# Nanobody variants against an archaeal glutamate 5-kinase

The target was an archaeal glutamate 5-kinase, with the sequence: MTSNPKKTREELSGAKRIVVKIGTNCLTDENSKLDEKSIEKLADDLANLKENEKEVILVSSGAIGAGVGRLSLQKMPDNMESLQAASTVGQGALMRRYSENFEEYGLHVAQILLTQEDLTDPSRFQNFKNTIRILFKWGVIPIVNENDAVAVEEIRMGDNDPLSAFTASGAGADLLIMLTDVDGLHTGDPKKEKSAKPIRTVEKVTPGIEKLTEKTSGSDFGGMYTKVQAAKIATGEGIPVVVADAREVNVLKKILSGEEIGTLFLAQK

The starting binder was a 115-residue nanobody: QLQLVESGGGLVQAGGSMRLSCAASRNIGSYVMGWHRQAPGKQRELVAKIIFDFPAYADSVKGRFTISRDNTKNTVYLQMNSLKVEDTAVYYCAAWRPSTGETYWGQGTQVTVSS

Predicted starting complex, target first:
Amino acid sequence: MTSNPKKTREELSGAKRIVVKIGTNCLTDENSKLDEKSIEKLADDLANLKENEKEVILVSSGAIGAGVGRLSLQKMPDNMESLQAASTVGQGALMRRYSENFEEYGLHVAQILLTQEDLTDPSRFQNFKNTIRILFKWGVIPIVNENDAVAVEEIRMGDNDPLSAFTASGAGADLLIMLTDVDGLHTGDPKKEKSAKPIRTVEKVTPGIEKLTEKTSGSDFGGMYTKVQAAKIATGEGIPVVVADAREVNVLKKILSGEEIGTLFLAQK
Amino acid sequence: QLQLVESGGGLVQAGGSMRLSCAASRNIGSYVMGWHRQAPGKQRELVAKIIFDFPAYADSVKGRFTISRDNTKNTVYLQMNSLKVEDTAVYYCAAWRPSTGETYWGQGTQVTVSS
């Protein structure tokens, strides 16, 4: 069965290995400081998946913003060296917050930092896949982020949307969930058009669907465009993708129960 | 299953420019796409690769060559500027699928740079 939206959503409950991506704007407040309540909610949602015996990988953003906030910088730096430095401060802070929140559930986390070279080199990528496999055996939650300290300007992966798709593909994920600050793709910008409606299912990412990304506003870096491109990558590898609002109560539980929230992008193969 | 077809090769004078194209038979968004070349009597070598929108280049071509992709056309390009006689080679399009480890190659296109 492939074209019945209700039944397709219900099949998501069978996903065993799940990659969850969280965007920068979901992890920081208006002052670029880490939002502890948002991190707590994310950890609670992910811990619930682990309690139900799912294998979970978190692809996290927010290291640069966390560093800006921790150092009380007046504004986001506008040069690469300062951004890279801020990310090193922020990554440490971010991982401490994740570790503290997951420890309340008796769960351990692992930090994995990747560059584009790691994703494009077969032996390094195989090492990454092997590490993930062992961490799952140990019940440890891998937390993946770009290694901003050594990434160059042209190869930064934005708000990690592409990284999440390649992580899902490489880890053999059954589902990719991309959490953002909007409830999926819409037919127009819901902030500007009263007639804009959420799109609950995308059977295939077409040029028409890609054009809709120009109309759906998001506050994440890269906006909806990069999320739809990541969905195109993952669904091309046979992995369904859901884009949903991180603020939805029990968002991950609702998605896996088959509720029609966010936008489901159907697997192609 | 993935088929790659190169085009755009030919004869060019040193200092000139040339653009190679690689048309893929299906979506290439999940692939690491690349260009390799093999000069007569030499081993095949990586020239450029691209994952998503992030390129990387061999030292010998940095600043002269640009790899890009158009996912709406399932096509990868190699823009070659300031060509040197040493760039003479058969140029191959390659696709590597990280999830499976599979590599696909095109048949190649000849680039000849005359002095």

Residues are numbered sequentially along each chain, not by an antibody scheme, and all those above 115 belong to the target. Every structure and every judgment of binding was computed rather than measured.

The site was largely helical. Binder K49, in CDR2, formed a salt bridge with target E117 and hydrogen bonds with T120, which also touched V32 of CDR1. Binder I51, F52 and F54 covered a surface including Q116, L119, P162 and F166. In CDR3, W96 and P98 lay against F125, while R97 and S99 joined S30 of CDR1 around target E237.

## The acidic residue E237 and the surface beneath CDR2

The first mutant, R97E, was predicted to bind more weakly than the start, which remained the running best. The arginine had formed a salt bridge with target E237, so glutamate probably replaced attraction with repulsion, although the mutant could not be placed reliably on the target.

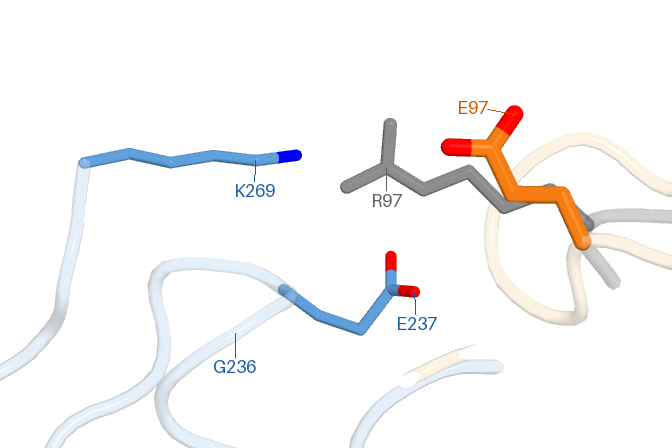
R97E is shown near target G236, E237 and K269, with the old side chain gray, the new one orange and target residues blue. Only one of the repeated predictions is pictured each time, with dashes for its possible hydrogen bonds; only those that persist from model to model count as bonds in the text.

The CDR2 pair I51L/F52Y made predicted binding much stronger and became the running best. Leucine kept the contacts with target L119, T120 and F166 but gave up Q116. Tyrosine retained the phenylalanine's packing against P162, Q229 and I233 and added F166, while binder S99 gained a backbone hydrogen bond to K129. A better fit around F166 seemed plausible, but this comparison could not divide the credit between the mutations.

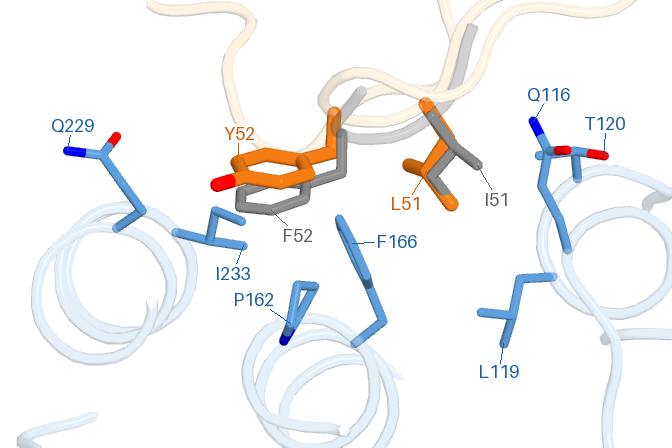
I51L/F52Y is shown with target L119, T120, P162, F166, Q229 and I233.

On this new background, R97G was predicted to be very harmful and was discarded. No dependable model of the complex emerged. Glycine could not supply the salt bridge to target E237 and may also have made CDR3 too flexible.

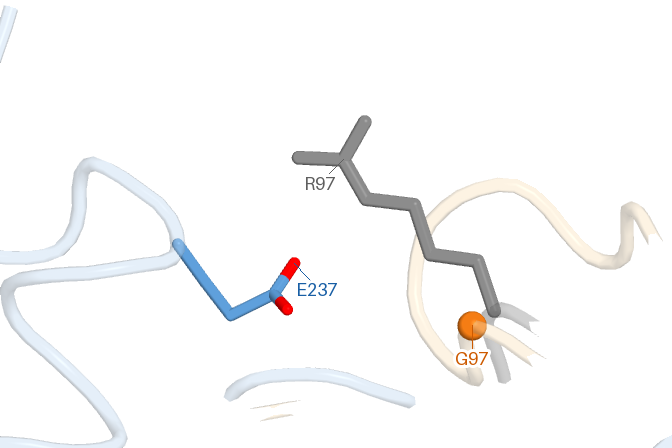
R97G is shown beside target E237.

With L51W, predicted binding fell far below that of the running best. Tryptophan still touched target T120 and F166 but not L119. Elsewhere, binder S30 lost its packing against E237, Y52 its contact with P162, and S99 its backbone bond to K129. Losses across all three loops suggested that the bulky ring had shifted the nanobody.

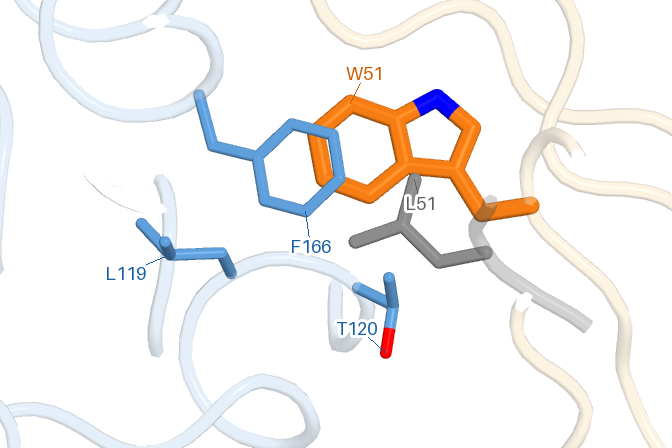
L51W is shown with target L119, T120 and F166.

L51I/R97G also greatly weakened predicted binding and was not kept. It altered the side chain facing target L119, T120 and F166 and removed the charge opposite E237, leaving the binding geometry uncertain. Given its effect alone, R97G could have accounted for the decline.

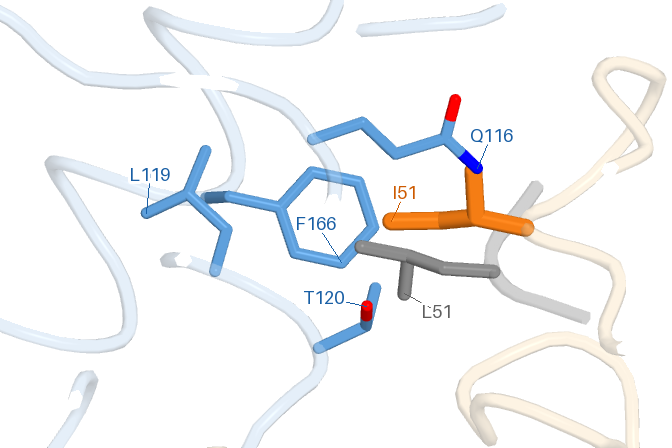
The L51I mutation is shown with target Q116, L119, T120 and F166.

## CDR3 and the surface around F125

W96F was predicted to be strongly harmful, so tryptophan stayed. Its double ring had spanned target T120, D121, P122 and F125, whereas phenylalanine reached only the last two. Binder Y52 also lost contact with F166, and S99 its backbone bond to K129. Aromatic character apparently was not enough without the breadth of the indole.

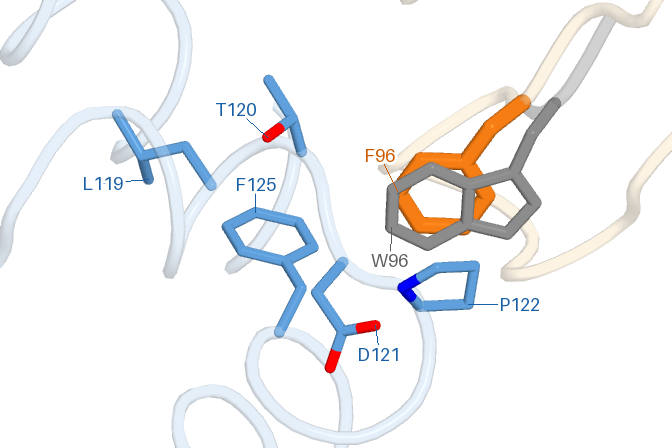
W96F is shown with target T120, D121, P122 and F125.

Predicted binding was much weaker for S99Y, which was set aside. Serine had rested against target S169, hydrogen-bonding to E237 and, through the backbone, to K129. The mutant gave no trustworthy arrangement to inspect, but tyrosine was probably too large for this polar niche.

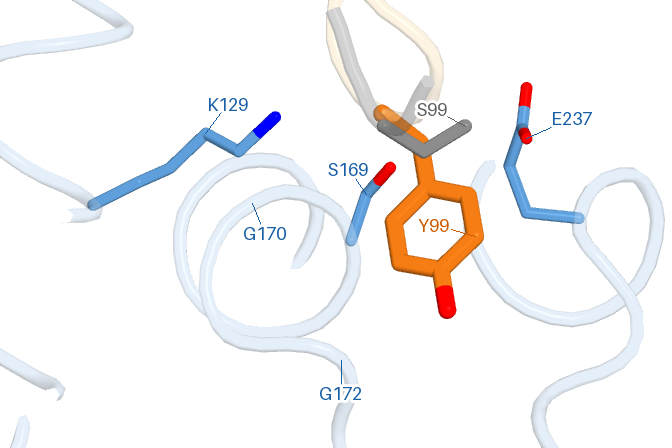
S99Y is shown with target K129, S169, G170 and E237.

P98L was predicted to be helpful and joined I51L/F52Y in the running best. Leucine preserved the proline's contact with target F125 and its backbone hydrogen bond to K129, and additionally reached F166. The longer nonpolar side chain likely filled space between the two aromatic rings.

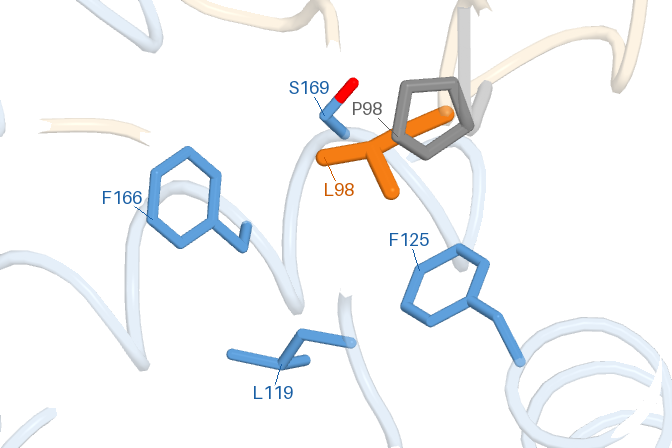
P98L is shown with target L119, F125, F166 and S169.

The double mutant S30I/W96F had far weaker predicted binding and was dropped. In CDR1, isoleucine added target I233 and G236 to the serine's contact with E237. Phenylalanine, however, again lost T120 and D121, and the backbone bond from binder S99 to K129 disappeared. The pattern resembled that of W96F alone, leaving the effect of S30I unresolved.

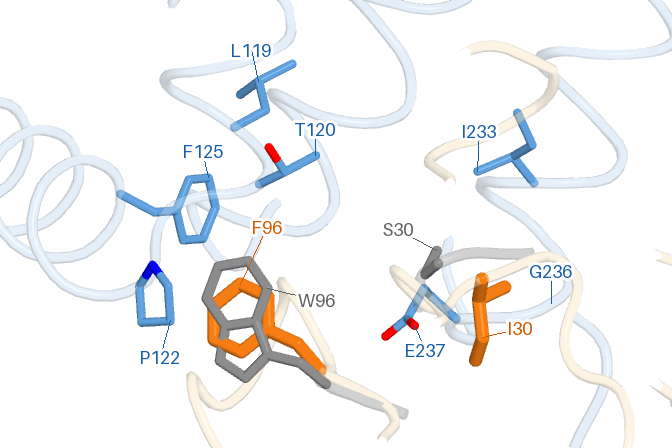
S30I/W96F is shown with target T120, P122, F125, I233, G236 and E237.

## The polar rim and the patch around F166

S30K/R97N was predicted to do considerable harm, and the running best stood. Both original residues had contacted target E237, and the mutant's position could not be established. The new lysine apparently did not make up for the arginine's salt bridge, though neither mutation was tested alone.

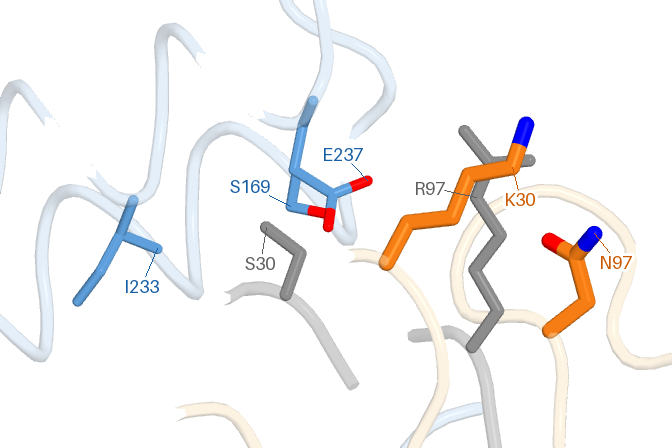
S30K/R97N is shown with target S169, I233 and E237.

The single reversion L51I weakened predicted binding, so leucine was retained. Isoleucine kept target T120 and F166 but lost L119. Because the two side chains are isomers, the preference for leucine probably reflected shape, with branching next to the backbone fitting less well.

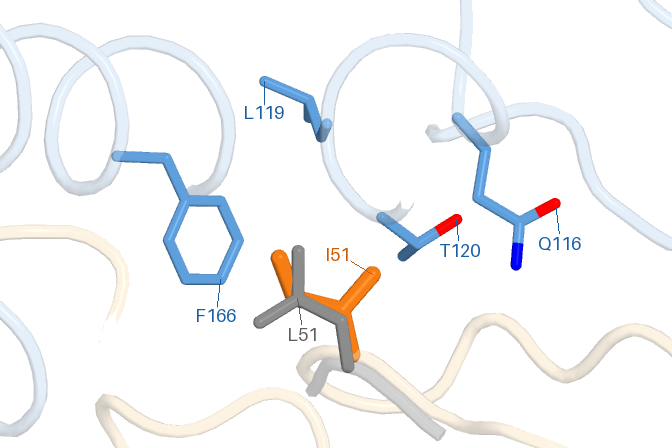
L51I is shown with target Q116, L119, T120 and F166.

The same exchange in CDR3, L98I, was also predicted to be harmful and was rejected. Packing against target F125 and F166 survived, but binder residues 98 and 99 both lost their backbone hydrogen bonds to K129. Here the β-branched side chain may have disturbed the path of the loop.

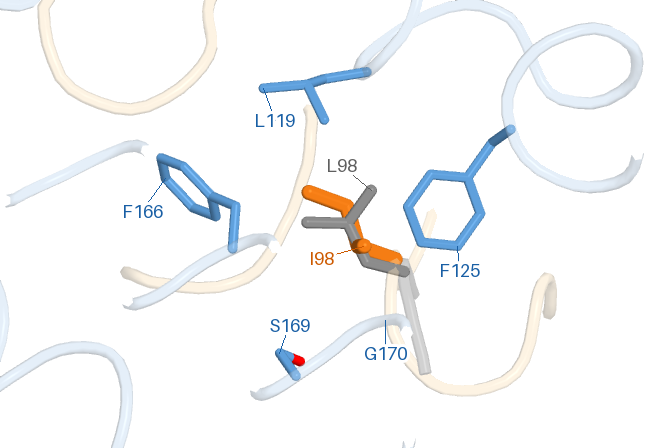
L98I is shown with target L119, F125, F166 and S169.

P55T, in CDR2, strengthened predicted binding and was carried into the running best. Neither proline nor threonine touched the target consistently. Nearby, binder F54 gained a contact with target T120, while L51 lost its contact with L119. Removing proline may have let the loop settle differently, but the contacts did not clearly explain the gain.

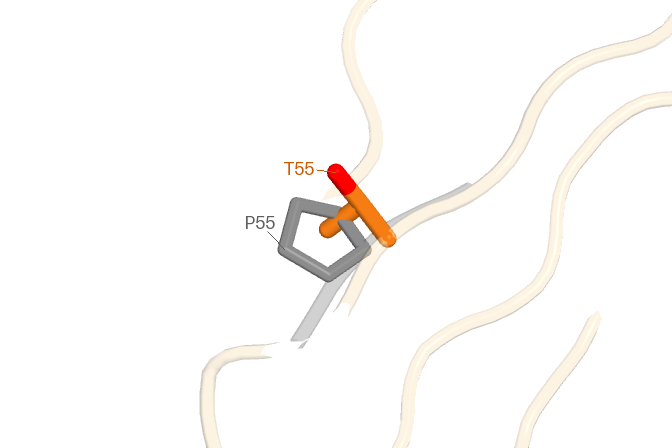
P55T is shown with no target residue near enough to be drawn.

L98Y sharply reduced predicted binding and was not adopted. Tyrosine maintained the contacts with target F125 and F166, and both packed against L119 and hydrogen-bonded to its backbone. Yet position 98 lost its backbone bond to K129, suggesting that accommodating the ring cost more than the added contacts returned.

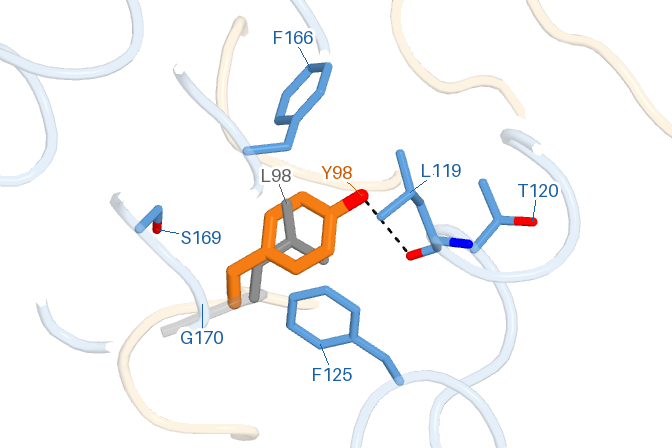
L98Y is shown with target L119, T120, F125 and F166.

G29E, in CDR1, was predicted to be harmless but brought no clear benefit, leaving the running best unchanged. Glycine had only grazed target F166 and I233, whereas glutamate lay against K232 and formed a salt bridge with it. Any gain may have been offset by the cost of desolvating the charges, or by the accompanying loss of the backbone bond from binder S99 to K129.

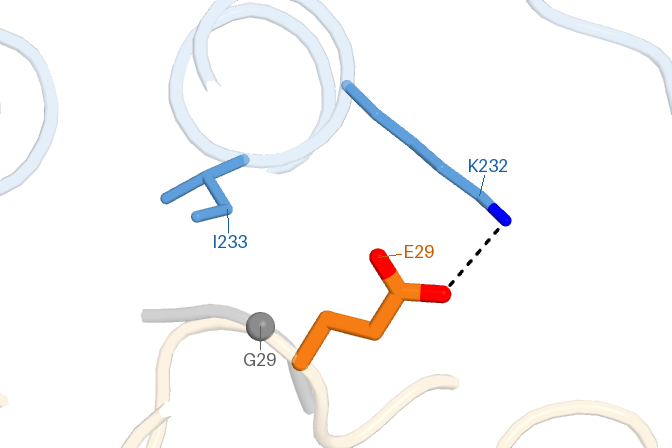
G29E is shown with target K232 and I233.

## The interface as a whole

The best design overall carried I51L/F52Y/P55T/P98L. Its interface was modelled with confidence, and its predicted binding was much stronger than that of the start.

Its sequence was: QLQLVESGGGLVQAGGSMRLSCAASRNIGSYVMGWHRQAPGKQRELVAKILYDFTAYADSVKGRFTISRDNTKNTVYLQMNSLKVEDTAVYYCAAWRLSTGETYWGQGTQVTVSS

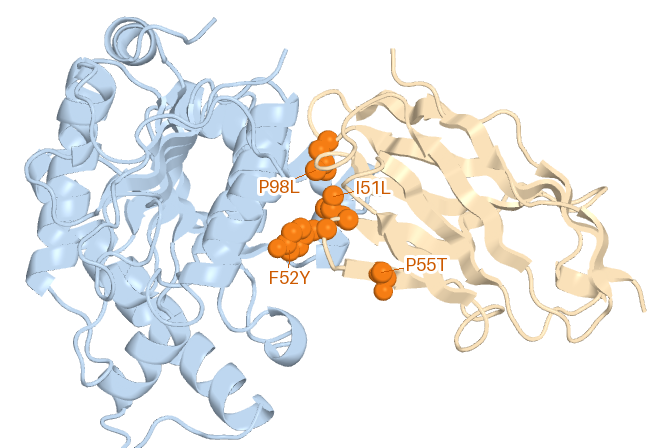
The final complex is shown with the target pale blue, the binder pale orange and the side chains that differ from the start as orange spheres.

The predictions favored a binder that covered the target's nonpolar surface with closely fitted side chains: leucine at 51 against T120 and F166, leucine at 98 against F125 and F166, and tryptophan at 96 across T120 to F125. Tyrosine at 52 extended this cover to P162, though its own contribution was never isolated. Away from direct contact, threonine was preferred to proline at 55.

Around that surface, they favored arginine at 97 opposite target E237, a small polar serine at 99, and a CDR3 backbone able to hydrogen-bond to K129. Binder K49 kept its polar links to E117 and T120 but was never varied. The changes to avoid, by these predictions, were removing or reversing the charge at 97, shrinking the ring at 96, placing isoleucine at 51 or 98, and introducing bulky aromatics at 51, 98 or 99.